Side-chain swaps in a minibinder against an archaeal MobA-like protein

The surface covered by the binder ran from one face of a helix, across neighboring loops, to a strand of the target, an archaeal MobA-like NTP transferase domain-containing protein. It offered nonpolar side chains, exposed backbone and scattered charges, which the 77-residue minibinder met with its second and third helices.

Target sequence: MPNMVQAVVLAGGASRRLGQPKALLPMLGGTTLSVIVERMVKFGIETVVVIHPDLAEATDGLPCPVVINPRPDDGRTGSLHLGLTHLTSPSTDVLVCPVDRPGWDKAVLERLLAAPGEAVVPVHDGRAGHPLLVRGQALSRLAALDADAPLREALVKRTKVEVDAPFLHVNLDRPDDLAAIPALAAWLGRGENP

Starting binder sequence: MSLEEEIRELIREYIKEAEAEIKSGGDPAEAIAENAYAVLRAGKILDYYADDPEKARRAVRYFFRLLRKARRERRSK

The predicted pose of the binder on its target:
């Protein structure tokens, strides 16, 4: 059965601590953003990208709709709201996918989708990561948050699912984090032969 | 080839690959539903790029390239 899930990819952040756009970091012959989008497309998941206004031209040609966030400083909740209004299916399940946390694969998504609960996060080595899967009341509460409120305020109880994803905790936020990219990209690219 | 003709050909080729997936043991109902959903999603991409036919062409080619690759990888596993 195809998944009854949709995805919002959050690529609207200012990248101030990194000093360059996180969404456009080179990865696997593309960018962090294009790698995430390609995987979602291949997995059959309807996807929308929410992008910072300064990066809009860099998203030309992506195989999914892209929404420009006119207020990028409002944080992830406002970006998520924009993404939610552009999804086409009346799905009850939404994956929230920050572009700076690409360290997951299809097996991670399958574990999230199979788990019970209104808010599901993957865990590796005791650390929770992304994507965040939301449904039901958690999705309703996220939709009702103020745009500048932290997403976590809508997450009353999270179901944690252990996954085998050694790069789950990688957060591409500061220059030192970029040292992880070669190993992360190799891991993401494993098993993808012509 | 016009944009419209190229999009039709991409769709035709993708739908035709459902036959190969069924022959390799895939569920016919799932393959048909997957085709229908792919056509719907391609339409959304075309609407998004409606003002720029060359971007629309590139995005839809890219979309179907990824979908066909995913089908082939399932068959060859």
């Amino acid at each position: 059965m195809p998944n009854m899930v949709q995805a919002v990819v959050l690529a609207g952040g200012a990248s101030r601590r990194l000093g360059q756009p996180k969404a456009l970091l080179p990865m696997l012959g593309g960018t962090t953003l294009s790698v995430i989008v390609e995987r979602m497309v291949k997995f059959g998941i309807e996807t929308v990208v929410v992008i910072h206004p300064d990066l809009a031209e860099a998203t030309d040609g992506l195989p999914c709709p892209v929404v420009i966030n006119p207020r990028p400083d409002d944080g992830r909740t406002g970006s998520l709201h924009l993404g939610l209004t552009h999804l086409t299916s009346p799905s009850t399940d939404v994956l929230v996918c920050p572009v700076d946390r690409p360290g997951w694969d299809k097996a991670v998504l399958e574990r999230l989708l199979a788990a019970p609960g209104e808010a599901v996060v993957p865990v590796h080595d005791g650390r929770a990561g992304h994507p965040l899967l939301v449904r039901g009341q958690a999705l309703s509460r996220l939709a009702a948050l103020d745009a500048d409120a932290p997403l976590r305020e809508a997450l009353v109880k999270r179901t944690k699912v252990e996954v085998d994803a050694p790069f789950l905790h990688v957060n591409l936020d500061r220059p030192d984090d970029l040292a992880a990219i070669p190993a992360l990209a190799a891991w993401l690219g494993r098993g993808e032969n012509p | 080839m016009s944009l419209e003709e190229e999009i039709r050909e991409l769709i035709r080729e993708y739908i035709k690959e459902a036959e190969a997936e069924i022959k390799s043991g895939g569920d016919p109902a799932e393959a048909i539903a997957e085709n229908a959903y792919a056509v719907l999603r391609a339409g959304k991409i075309l609407d998004y790029y409606a003002d720029d036919p060359e971007k629309a062409r590139r995005a839809v080619r890219y979309f179907f390239r990824l979908l066909r690759k995913a089908r082939r990888e399932r068959r060859s596993k």

All structures and binding outcomes described here were computed rather than measured. Each variant was made from, and compared with, the best design up to that point, called the parent. Target residues are labeled as such, and all others belong to the binder.

1. The first swap was Y to V at position 49, in helix 2, where tyrosine hydrogen-bonded to the backbone of target G61 and L62. Calculations indicated that it disfavored complex formation, and the starting design was kept. No reliable binding pose emerged, perhaps because a valine side chain cannot make those bonds.

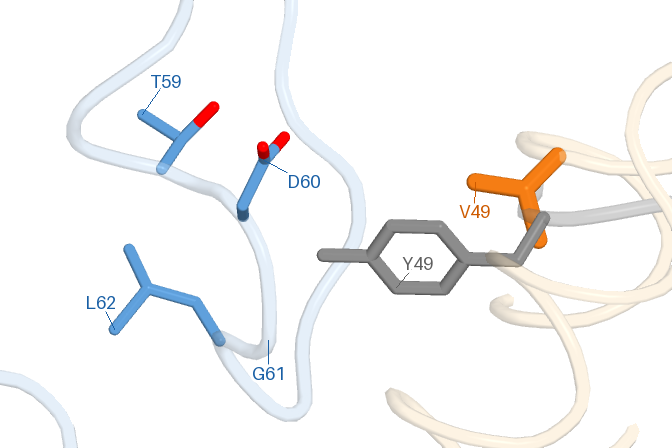
Y to V at position 49 near target T59, D60, G61 and L62, with the old side chain gray, the new one orange and target residues blue. Dashes in these pictures mark polar contacts in a single prediction; a bond that most other predictions lack is treated as absent in the text.

2. A to R at position 59 replaced a helix 3 alanine that rested against target G61. After this swap the binder was predicted to bind more loosely, so alanine stayed. The variant could not be placed with confidence. Arginine may have been too bulky so close to the target's loop.

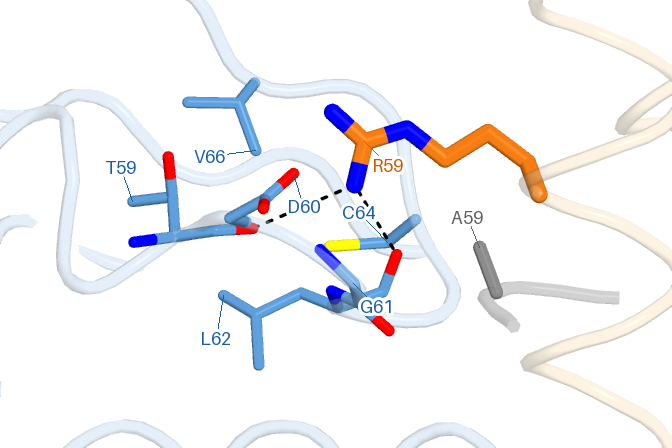
A to R at position 59, with target D60, G61 and L62.

3. R to F at position 41 changed a helix 2 residue that touched target G44. Next to the parent, this variant was predicted to bind better, and it became the new parent. F41 lay against target E46, T47, C64 and P65, while binder K44 gained a salt bridge to target E46. A nonpolar side chain probably suited the cysteine and proline surface better than a charged one.

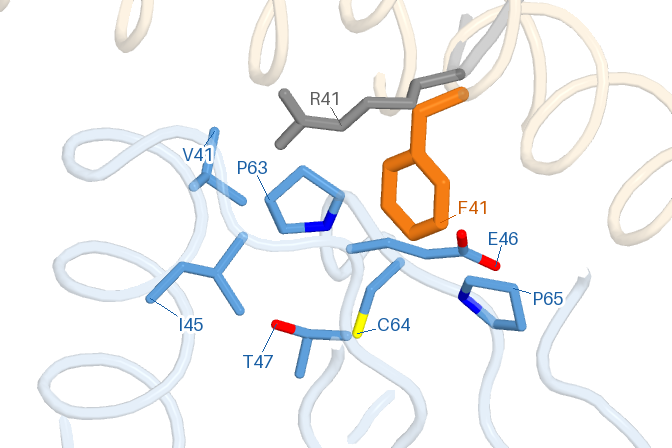
R to F at position 41, with target E46, T47, C64 and P65.

4. Y to L at position 37 was combined with A to S at position 59. The helix 2 tyrosine had contacted target G44 and I45, and the alanine target G61. Severe impairment of predicted binding followed, and neither swap was kept. The pose was uncertain, and this variant alone could not separate the two effects.

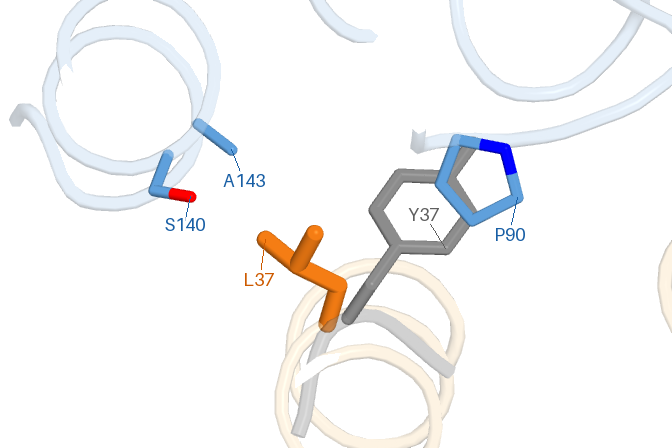
Y to L at position 37, with the parent overlaid on the variant's pose, beside target P90, S140 and A143.

5. Y to L at position 37 was then made alone, removing the ring that met target G44 and I45. Calculations indicated that it strongly disfavored complex formation, so Y37 remained. Again no dependable pose appeared, showing that this swap was damaging without the serine. Leucine may have lacked the reach or flat face of tyrosine.

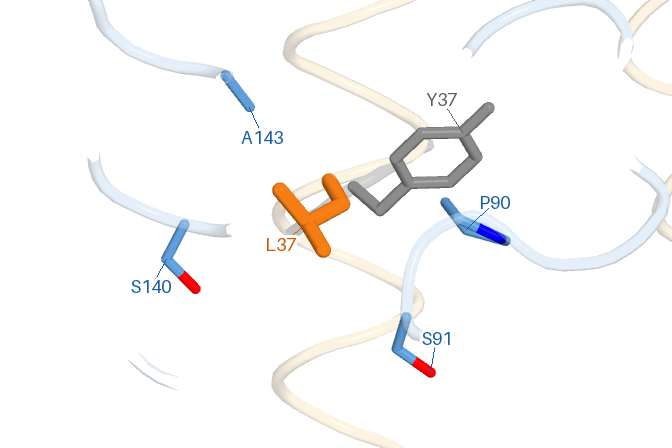
Y to L at position 37, parent overlaid on the new pose, with target P90, S91, S140 and A143.

6. Y to I at position 37 came with Y to E at position 49. The first tyrosine had touched target G44 and I45, and the second had bonded to the backbone of target G61 and L62. Afterward the binder was expected to bind far more loosely, and the parent stood. Its placement was unresolved. Both positions had already proved sensitive, so either swap could have contributed.

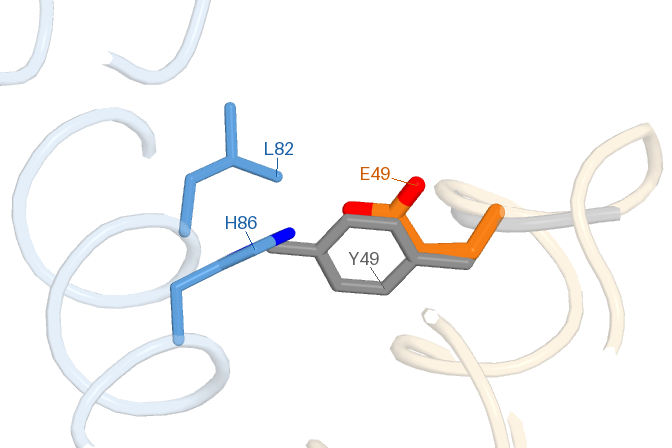
Y to E at position 49, parent overlaid on the new pose, with target L82 and H86.

7. K to N at position 44 removed a helix 2 lysine that paired with target E46, hydrogen-bonded to the backbone of target H86 and touched target T88. Relative to the parent, predicted binding was far worse, and lysine was retained. No convincing complex formed in the model. Short, neutral asparagine presumably could not span the same partners.

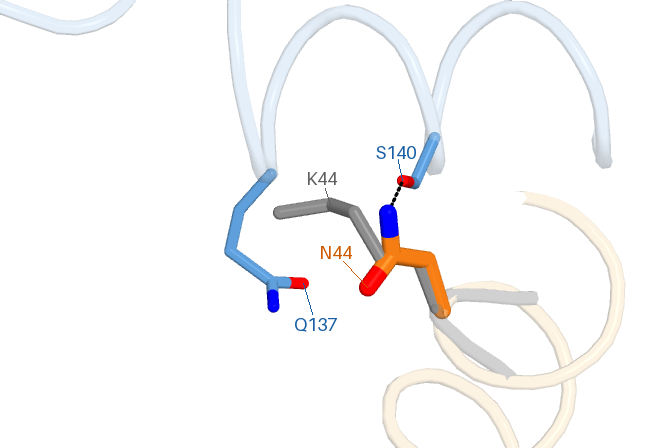
K to N at position 44, parent overlaid on the new pose, with target Q137 and S140.

8. L to F at position 67 enlarged a helix 3 residue that sat against target V41. The computed result was impaired binding, and the swap was dropped. The binder took a different pose, with F67 on target T85, suggesting that the ring fitted poorly in leucine's place.

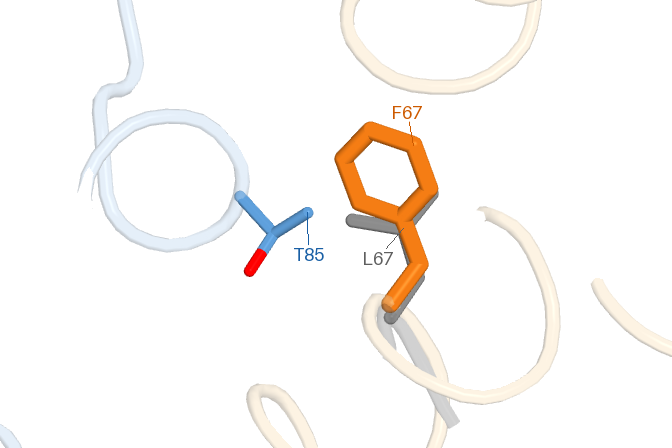
L to F at position 67, parent overlaid on the new pose, with target T85.

9. F to I at position 41 replaced the ring covering target E46, T47, C64 and P65. By calculation, this disfavored the complex, so F41 stayed. The variant had no trustworthy pose. Isoleucine is also nonpolar, but it branches at the beta carbon, next to the backbone, which may have suited this helical site poorly.

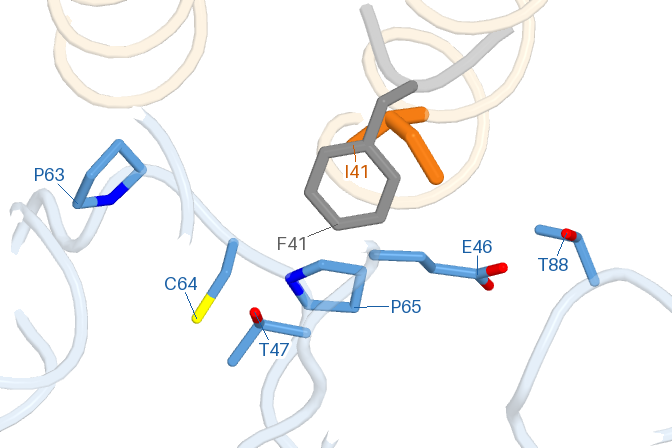
F to I at position 41, with target E46, T47, C64 and P65.

10. Y to L at position 37 was paired with L to K at position 66. Y37 had met target G44 and I45, while L66, in helix 3, had nestled among target E38, V41 and K42. With both swaps, looser binding was predicted, and neither was carried forward. In an altered pose, L37 touched target P90, S91 and S140, and K66 hydrogen-bonded to the backbone of target H86. These contacts apparently did not make up for the original fit.

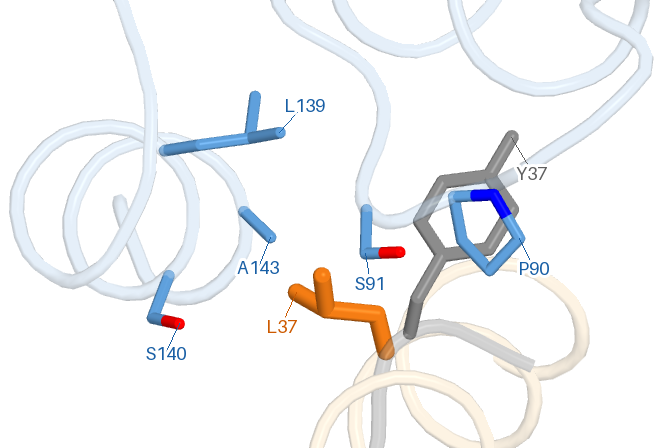
Y to L at position 37, parent overlaid on the new pose, with target P90, S91 and S140.

11. E to L at position 73 replaced a helix 3 glutamate that formed a salt bridge with target K42. Compared with the parent, the variant was predicted to bind far worse, and E73 was kept. Although its pose was unreliable, loss of the charge pair was a plausible cause.

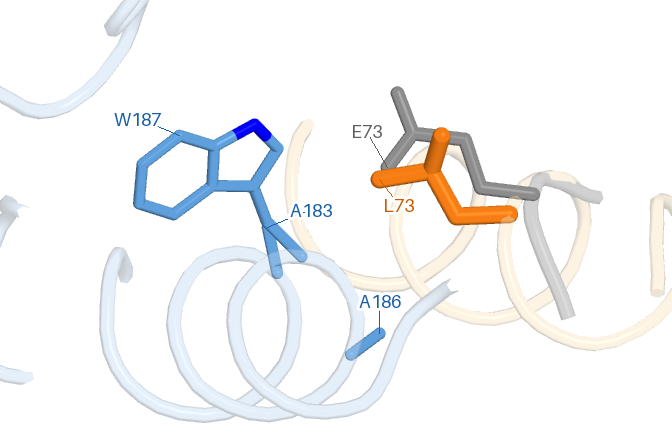
E to L at position 73, parent overlaid on the new pose, with target A183, A186 and W187.

12. The binder was changed by I to R at position 45 and L to M at position 66. The helix 2 isoleucine had leaned on target P63, and the leucine on target E38, V41 and K42. A large loss of predicted binding followed, and both swaps were discarded. With no settled pose, contacts could not explain the result.

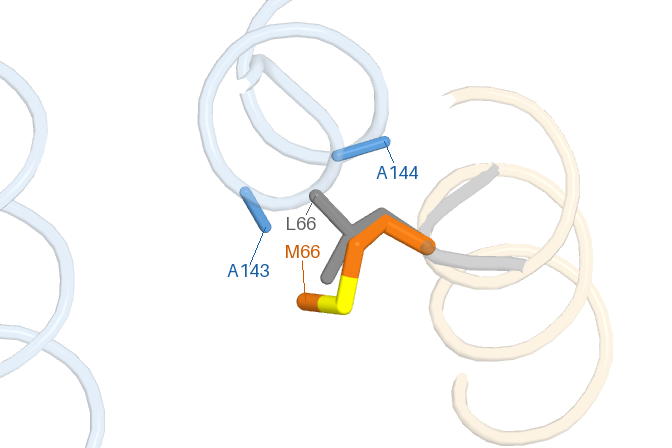
L to M at position 66, parent overlaid on the new pose, with target A143 and A144.

13. L to M at position 66 was next made by itself, at the contact with target E38, V41 and K42. Calculations indicated that it strongly disfavored association, so leucine remained. Even this conservative swap left the binder without a credible placement. The site probably depended on leucine's compact shape, which flexible methionine does not reproduce.

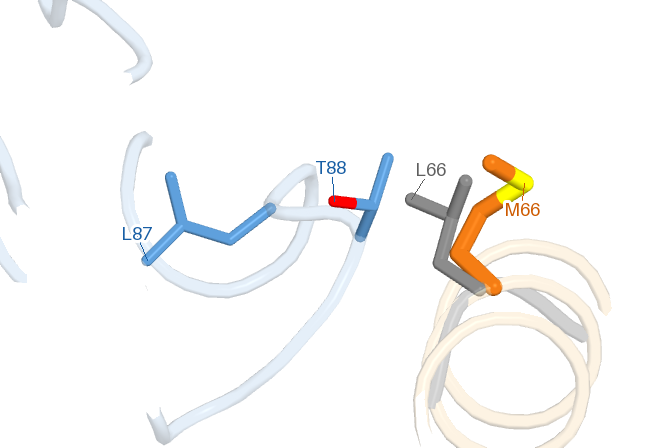
L to M at position 66, parent overlaid on the new pose, with target L87 and T88.

14. F to V at position 41 shortened the side chain lying on target E46, T47, C64 and P65. After the swap, modelled binding was much looser, and the parent was retained. The pose was again uncertain. Valine shares isoleucine's beta branch and offers less surface, which could explain its larger penalty.

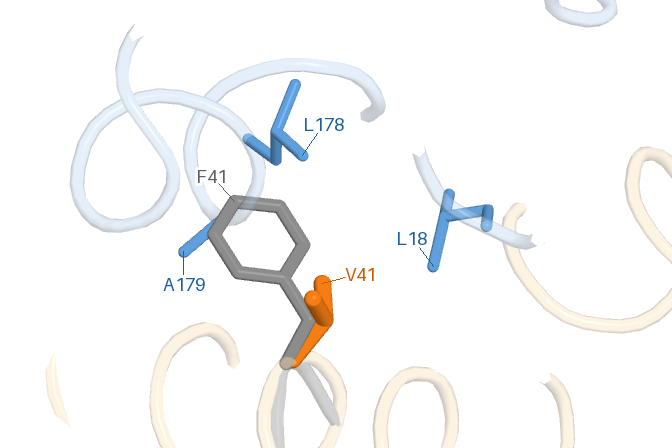
F to V at position 41, parent overlaid on the new pose, with target L18, L178 and A179.

15. L to F at position 40 came with K to E at position 69. L40, in helix 2, had no consistent target contact. K69, in helix 3, sat near the like charge of target K42 and hydrogen-bonded to the backbone of target N193. Next to the parent, this variant was predicted to bind better, and both swaps were carried forward. F40 touched target M1 and T88, and E69 formed a salt bridge with target K42. L66 also reached target P63, while K44 lost its packing against target T88. Turning repulsion into attraction and adding aromatic surface could each have helped, but neither swap was tested alone.

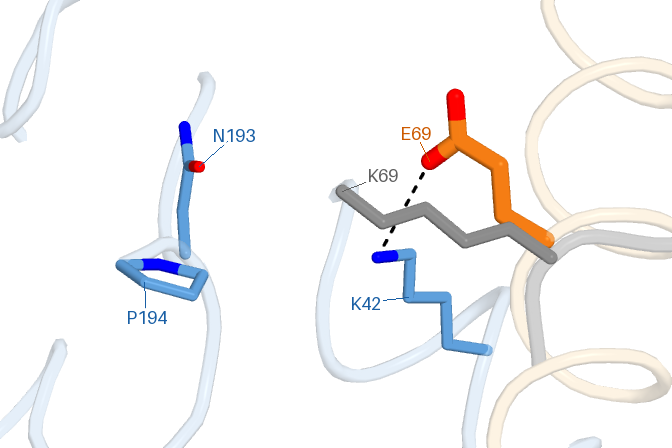
K to E at position 69, with target K42, N193 and P194.

16. Y to L at position 49 was joined by A to Q at position 70. In this parent, Y49 bonded to the backbone of target L62, and A70, in helix 3, touched target K42. The predicted consequence was greatly impaired binding, and neither swap was kept. No clear pose emerged. A lost hydrogen bond, crowding near target K42, or both may have been responsible.

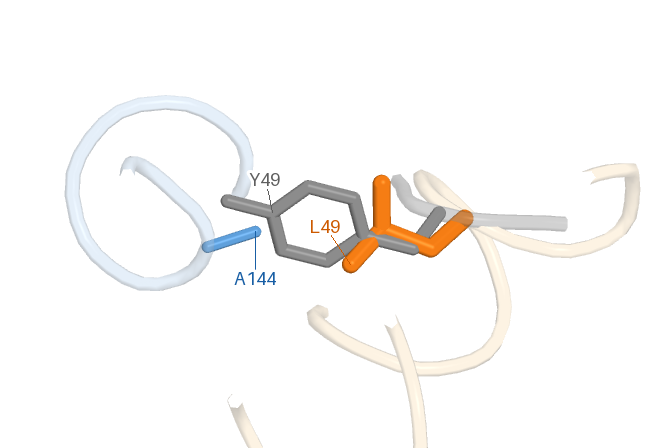
Y to L at position 49, parent overlaid on the new pose, with target A144.

17. L to F at position 67 was repeated in the parent carrying F40 and E69, where leucine still contacted target V41. Calculations indicated that it strongly disfavored complex formation, so L67 stayed. The binder again shifted, bringing F67 onto target T85. The same shift in two backgrounds supported the inference that the original site had little room for a ring.

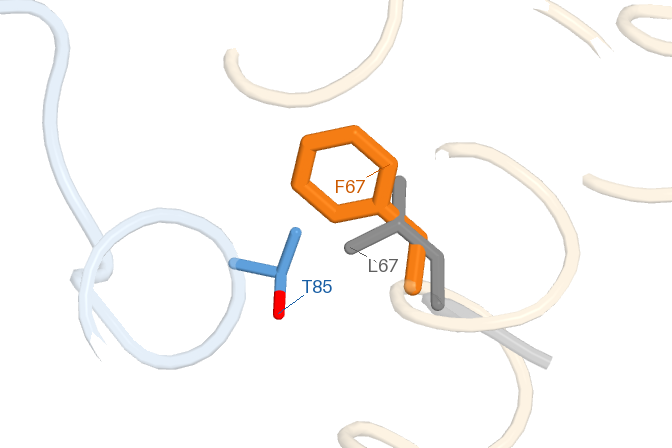
L to F at position 67, parent overlaid on the new pose, with target T85.

18. F to L at position 41 replaced the ring that now touched target E46, C64 and P65. After this swap the binder was predicted to bind far more tightly, and the variant became the parent. L41 itself kept only target E46, but I45 gained target C64, and Y48 gained target V67 and H86. Y37 left target G44, and K44 lost its bonds to target E46 and H86. Leucine favors helices, is smaller than phenylalanine and has no beta branch, so it may have let helix 2 settle into a better overall fit.

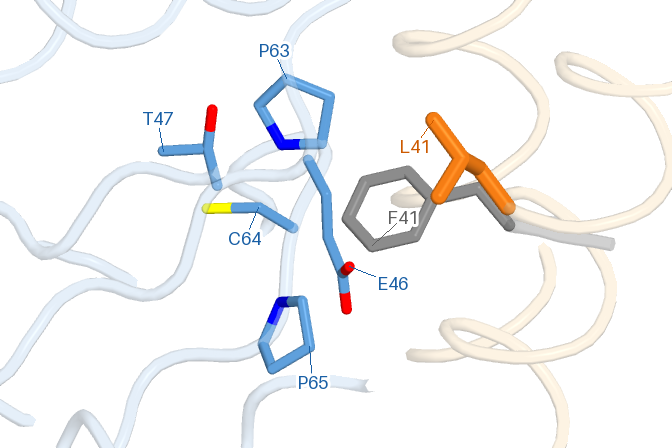
F to L at position 41, with target E46, T47, P63, C64 and P65.

The best design overall differed from the start by L to F at position 40, R to L at position 41 and K to E at position 69. It was predicted to bind far better than the start, with a confidently modelled interface.

Final binder sequence: MSLEEEIRELIREYIKEAEAEIKSGGDPAEAIAENAYAVFLAGKILDYYADDPEKARRAVRYFFRLLREARRERRSK

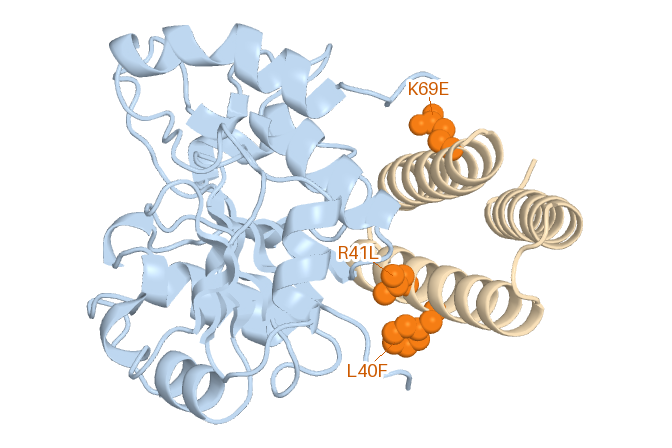
The final complex, with the target pale blue, the binder pale orange and side chains that differ from the start as orange spheres.

Along helix 2, the predictions favored leucine at position 41, against target E46, and tyrosines at positions 37 and 49. In the final model Y37 touched target M4, Y49 hydrogen-bonded to the backbone of target C64 and V66, and K44 bonded to target T88. I45 rested on target C64, while Y48, never varied, covered target P65, V66, V67 and H86.

Along helix 3, they favored leucines at positions 66 and 67 around target V41, a small residue at 59, and negative charge facing target K42. Support was direct for E73, whereas E69 was favored only jointly with F40. Y62 and F63 packed against target P63, and K55 and R58 paired with target D60, though none of these was varied.

The predictions argued against arginine or beta-branched residues at position 41, aliphatic replacements for Y37 or Y49, asparagine at 44, arginine at 59, methionine at 66, phenylalanine at 67 and loss of the charge at 73. On this surface, side-chain shape appeared to matter as much as nonpolar character.